Mutating a minibinder against small nuclear ribonucleoprotein E

The target is small nuclear ribonucleoprotein E from flowering plants (Mesangiospermae): MASTKVQRIMTQPINLIFRFLQSKARIQIWLFEQKDLRIEGRIIGFDEYMNLVLDEAEEINIKKDTRKSLGRILLKGDNITLMMNTGK

The starting binder has 74 residues: EEKEIDYEKLEEIKEEIKKELEKRGGKNSDIAMFRFRKDGLVFLIVSTDGISSEEIEEVFEEYLEEIKKAAGLQ

Predicted starting complex, target first:
Amino acid sequence: MASTKVQRIMTQPINLIFRFLQSKARIQIWLFEQKDLRIEGRIIGFDEYMNLVLDEAEEINIKKDTRKSLGRILLKGDNITLMMNTGK
Amino acid sequence: EEKEIDYEKLEEIKEEIKKELEKRGGKNSDIAMFRFRKDGLVFLIVSTDGISSEEIEEVFEEYLEEIKKAAGLQ
Repeated sequence: MASTKVQRIMTQPINLIFRFLQSKARIQIWLFEQKDLRIEGRIIGFDEYMNLVLDEAEEINIKKDTRKSLGRILLKGDNITLMMNTGK
Repeated sequence: EEKEIDYEKLEEIKEEIKKELEKRGGKNSDIAMFRFRKDGLVFLIVSTDGISSEEIEEVFEEYLEEIKKAAGLQ
């Protein structure tokens, strides 16, 4: 159940996520509870709950300095803490 | 516990982050929104030019505890 306050907060991120989708920006995503892991990819779809479909996705282990190709994935919005453009 | 979200403080923090990014060389910084779930997770979307994602991470880390408190996660 979504509250009215939550819906209002969601308006600005939808616009910014849509901008990322339109520009095909490669986005790096932090997972709140997994400090050593990042997900990178291009957003090709999303919903009002911030679940993302990422294409060309990679799992990045910053402690081991490794990358693992994931292809196209669904990323559940529940664990997203930070999303930022990588400049690519 | 969701009712303890301090939206005014969160807006202040967003402005502080924007200023810090600009001090580090960021241009056209745009910071969108906090998303809160039943677990109180904080969600930030940062778009800025002129600085690296590593610098964005450093700024975010400086404010993380303040964000959690304003969002009722403590």

At the site, the binder's second strand pairs with the target's backbone at Thr81 and Met83. The binder's Ile45 rests among target Pro13, Leu16, Ile17, Phe20 and Met83, while its second helix covers target Trp30, Leu82 and Met84. All structures here, and the binding outcomes judged from them, are computed rather than measured.

What happens if the binder takes two mutations, Tyr7 to Met and Ser53 to Tyr? Binding is predicted to improve. In the first helix, Met7 reaches target Met10, where tyrosine had no lasting partner. In the second, Ser53 met only target Met84, while the larger ring also covers Gln28, Asn85 and Thr86. Either mutation could be responsible, and both are carried forward in the incumbent, the best design so far.

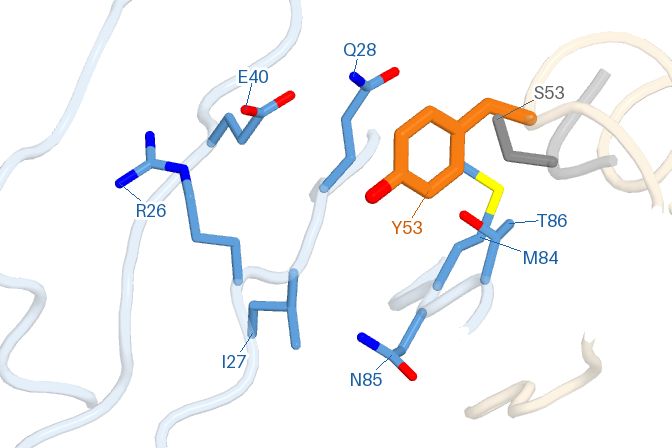
Ser53 to Tyr, with the old side chain gray, the new one orange, and target residues including Gln28, Met84 and Thr86 blue. Throughout, dashed lines are the polar contacts of just the one model drawn; the text counts only contacts that most of the models share.

How does Tyr53 to Thr compare? It is predicted to be neutral, so tyrosine stays. Threonine still touches target Gln28, Met84 and Thr86, although packing against target Asn85 goes, as does binder Thr48's backbone bond to it. The ring appears dispensable.

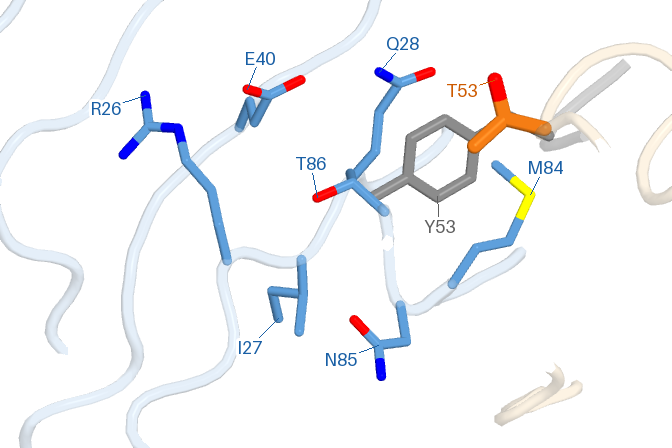
Tyr53 to Thr beside target Gln28, Met84, Asn85 and Thr86.

What does a hydroxyl do in the second helix, with Phe60 to Tyr? The modelled interface improves greatly, and this mutant becomes the incumbent. Phenylalanine lay against target Trp30, Thr81 and Leu82. Tyrosine leaves Trp30, keeps Leu82 and hydrogen-bonds to Thr81, plausibly suiting a patch that is both greasy and polar. On the binder's first strand, Phe34 gains target Tyr49, while Arg35 and Arg37 bond to the target backbone at Gly77 and Asp78.

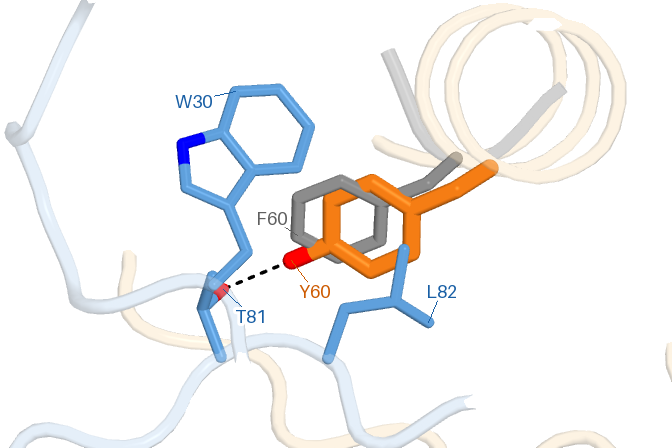
Phe60 to Tyr with target Trp30, Thr81 and Leu82.

What about Leu41 to Thr, on the second strand? It is expected to reduce affinity sharply. Leucine touches target Phe32 and Asn79, but threonine reaches only Phe32, and binder Arg37 loses its bond to Asn79. A shorter, more polar side chain probably covers this patch poorly.

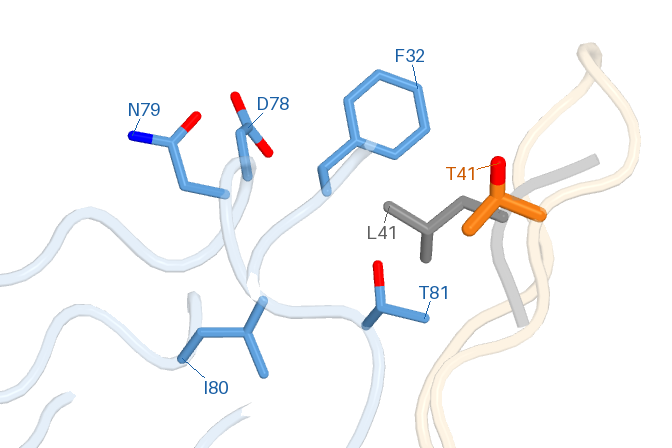
Leu41 to Thr near target Phe32 and Asn79.

Suppose we pair Arg37 to Asp with Val46 to Ile? The modelled interface deteriorates badly. Arginine's hydrogen bonds to target Asp78 and Asn79 vanish, and aspartate, which Asp78 may repel, finds no stable partner. Ile46 preserves the strand pairing and adds contact with target Leu82. This mutant alone cannot apportion the blame.

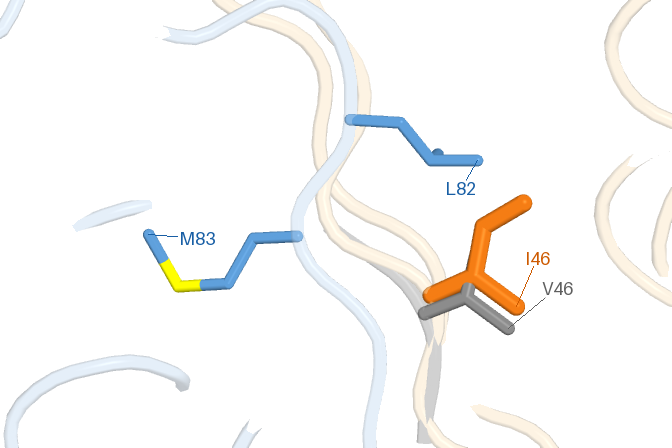
Val46 to Ile beside target Leu82 and Met83.

Does Phe43 to Leu make a difference on the second strand? It is predicted to impair binding severely. Both side chains touch target Met50 and Ile80, but leucine trades Met83 for Thr81. The broad ring may fill this hydrophobic space in a way leucine cannot.

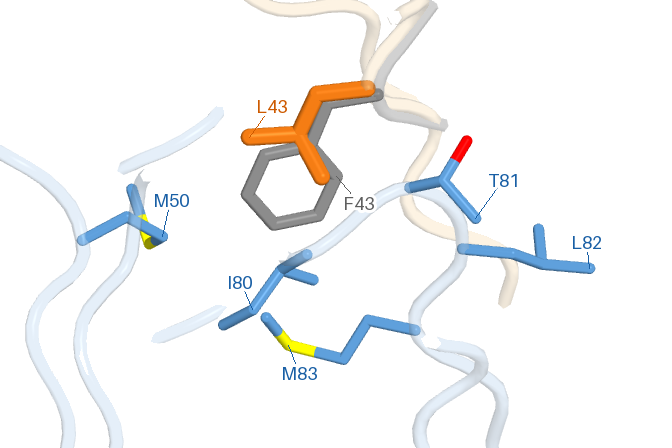
Phe43 to Leu among target Met50, Ile80, Thr81 and Met83.

What follows from Ile56 to Val in the second helix? Predicted binding hardly changes, and the incumbent stays. Both residues rest on target Met84, so the extra carbon seems to contribute little.

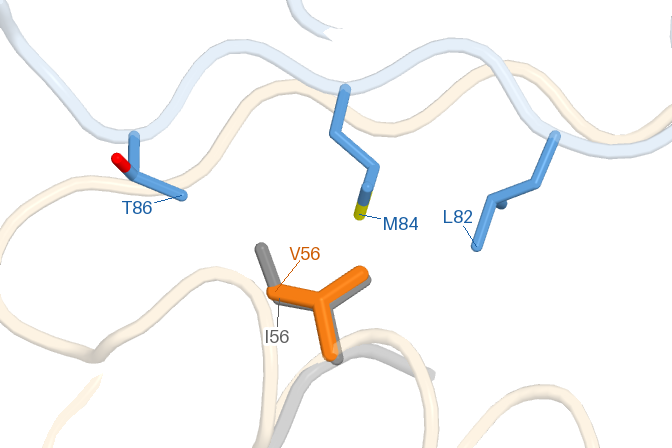
Ile56 to Val near target Leu82, Met84 and Thr86.

And Gly50 to Pro, in a loop, with Glu57 to Met in the second helix? The pair is predicted to be strongly deleterious. Gly50 only grazes target Thr86, whereas Glu57 lies against target Trp30 and Met84 and forms a salt bridge with Arg38. The mutant cannot be placed reliably, so its contacts are unknown. Lost charge pairing or a constrained loop could each be responsible.

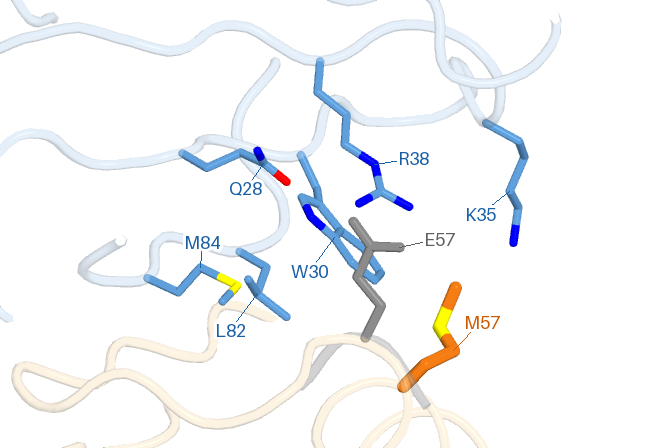
Glu57 to Met with target Trp30, Arg38 and Met84.

How does another hydroxyl fare, with Phe43 to Tyr? Expected affinity falls steeply. The ring keeps target Ile80 but leaves Met50 and Met83, instead touching Gly77 and bonding to the backbone of Asp78. Binder Phe34 also loses target Tyr49. The new bond apparently cannot repay the lost packing, and as with leucine, contact with Met83 is gone.

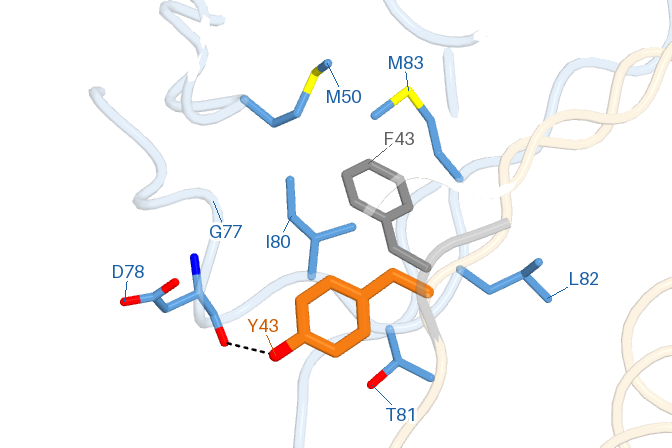
Phe43 to Tyr among target Met50, Gly77, Asp78, Ile80 and Met83.

What if Leu44 to Val accompanies Glu61 to Leu? Together they are predicted to impair binding greatly. Val44 keeps the strand's backbone bonds and adds target Leu82, while position 61, in the second helix, still touches target Trp30. These local contacts do not explain the result, though binder Arg35 and Arg37 lose bonds to target Gly77 and Asn79.

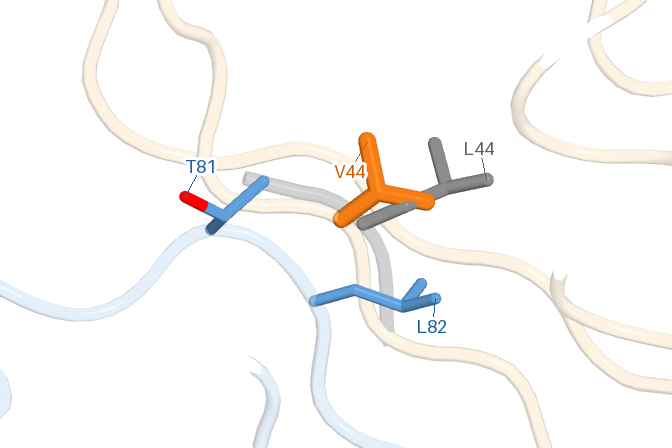
Leu44 to Val beside target Thr81 and Leu82.

What does Val46 to Ile do by itself? The modelled interface deteriorates sharply, even with binder Arg37 left in place. Backbone bonds to target Met83 and Asn85 persist and contact with Leu82 appears, while Arg37 loses target Asn79. The extra carbon may crowd the paired strands, although the contacts do not establish this.

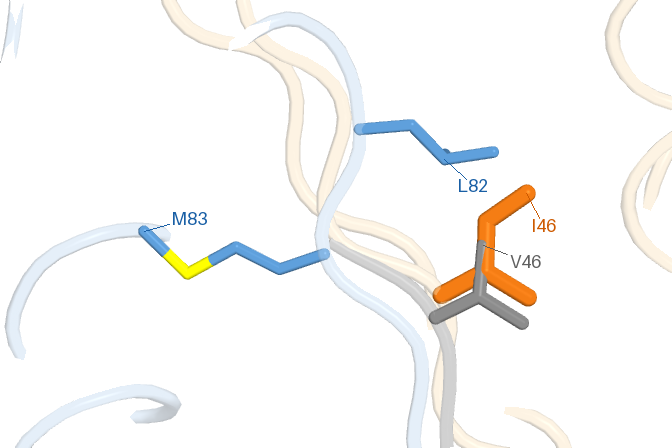
Val46 to Ile alone, with target Leu82 and Met83.

How do Phe43 to Leu and Leu44 to Val behave together? They are expected to reduce affinity greatly. Leu43 again swaps target Met83 for Thr81, Val44 adds target Leu82, and several first-strand contacts disappear. Since Phe43 to Leu is already costly alone, we learn only that valine does not rescue it.

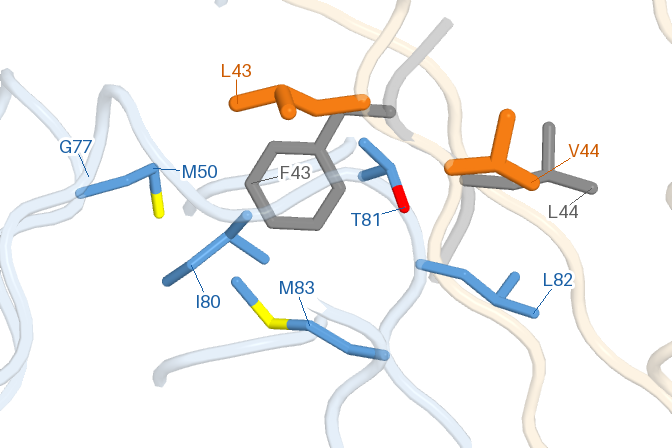
Phe43 to Leu and Leu44 to Val near target Met50, Ile80, Leu82 and Met83.

On the first strand, what comes of Phe34 to Glu with Phe36 to Ala? This mutant is predicted to be highly deleterious. Phe34 touches target Pro13, Tyr49 and Met50, and glutamate loses Tyr49. Phe36 merely brushes target Val6 and Gln7, and alanine makes no lasting contact. Binder Arg35 and Arg37 also lose their bonds to the target backbone, suggesting that the strand sits differently.

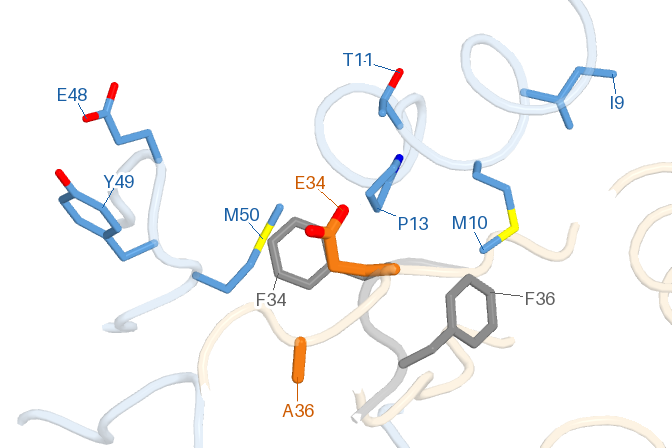
Phe34 to Glu and Phe36 to Ala near target Pro13, Tyr49 and Met50.

And Phe34 to Gln with Asp39 to Asn? Predicted binding is again far weaker. Gln34 keeps target Pro13 and Met50 but misses Tyr49, while loop residue 39 exchanges target Phe32 for a bond to the backbone of Asp78. The same arginine bonds disappear.

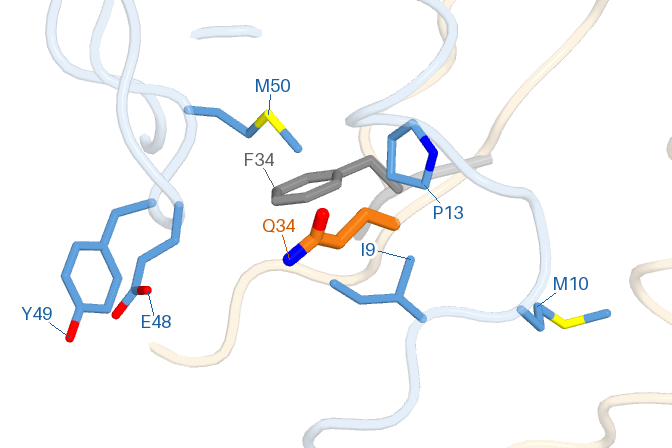
Phe34 to Gln beside target Pro13, Tyr49 and Met50.

What, then, does Phe34 to Gln do alone? It suffices for a large deterioration of the modelled interface. Glutamine retains only target Pro13, and the binder's arginines again release the backbone of target Tyr49, Gly77 and Asp78. Every mutant lacking Phe34 loses these bonds, so the ring probably positions its neighbours as well as supplying packing.

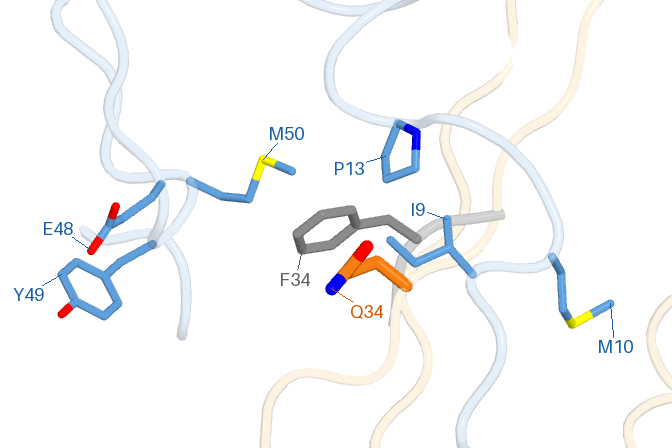
Phe34 to Gln alone, with target Pro13, Tyr49 and Met50.

Where do Ser47 to Gln and Ile51 to Met take us? Expected affinity is about unchanged, and neither is adopted. On the second strand, Gln47 keeps target Phe20 and adds Asn85, while loop residue 51 still only skims target Thr86. Added contact need not bring a predicted gain.

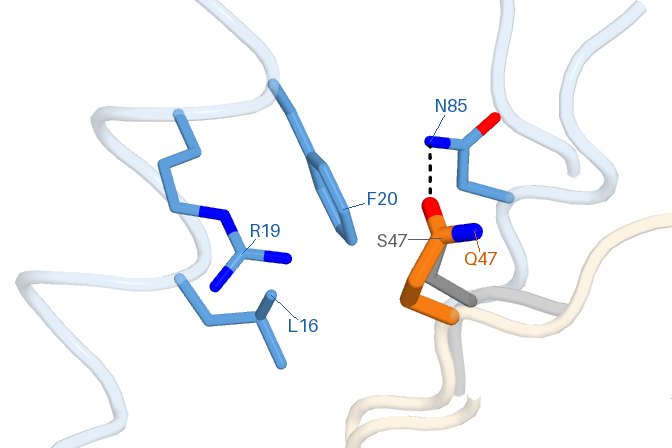
Ser47 to Gln near target Phe20 and Asn85.

The best design overall, predicted to bind far better than the start, carries Tyr7 to Met, Ser53 to Tyr and Phe60 to Tyr: EEKEIDMEKLEEIKEEIKKELEKRGGKNSDIAMFRFRKDGLVFLIVSTDGISYEEIEEVYEEYLEEIKKAAGLQ

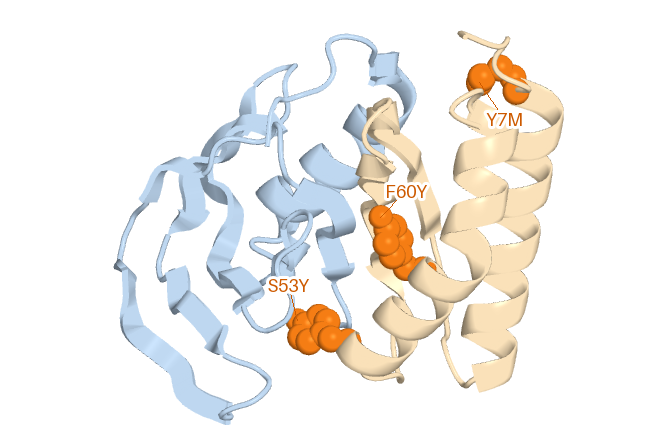
The final complex, with the target pale blue, the binder pale orange and side chains that differ from the start as orange spheres.

So what does this target want? The predictions favor a binder strand paired through positions 44, 46 and 48 with target Thr81, Met83 and Asn85. Around it, they favor leucine at binder position 41, compact valine at 46, phenylalanines at 34 and 43 against the hydrophobic surface around target Met50, and tyrosine at 60 to bond with target Thr81. The best design also retains Arg35 and Arg37 for hydrogen bonding and Glu57 opposite target Arg38, though none is tested alone.

Binder positions 47, 51, 53 and 56 tolerate the alternatives tried. The predictions argue against polar replacements at 34 or 41, leucine or tyrosine at 43, and isoleucine at 46, even when the mutation brings a new contact.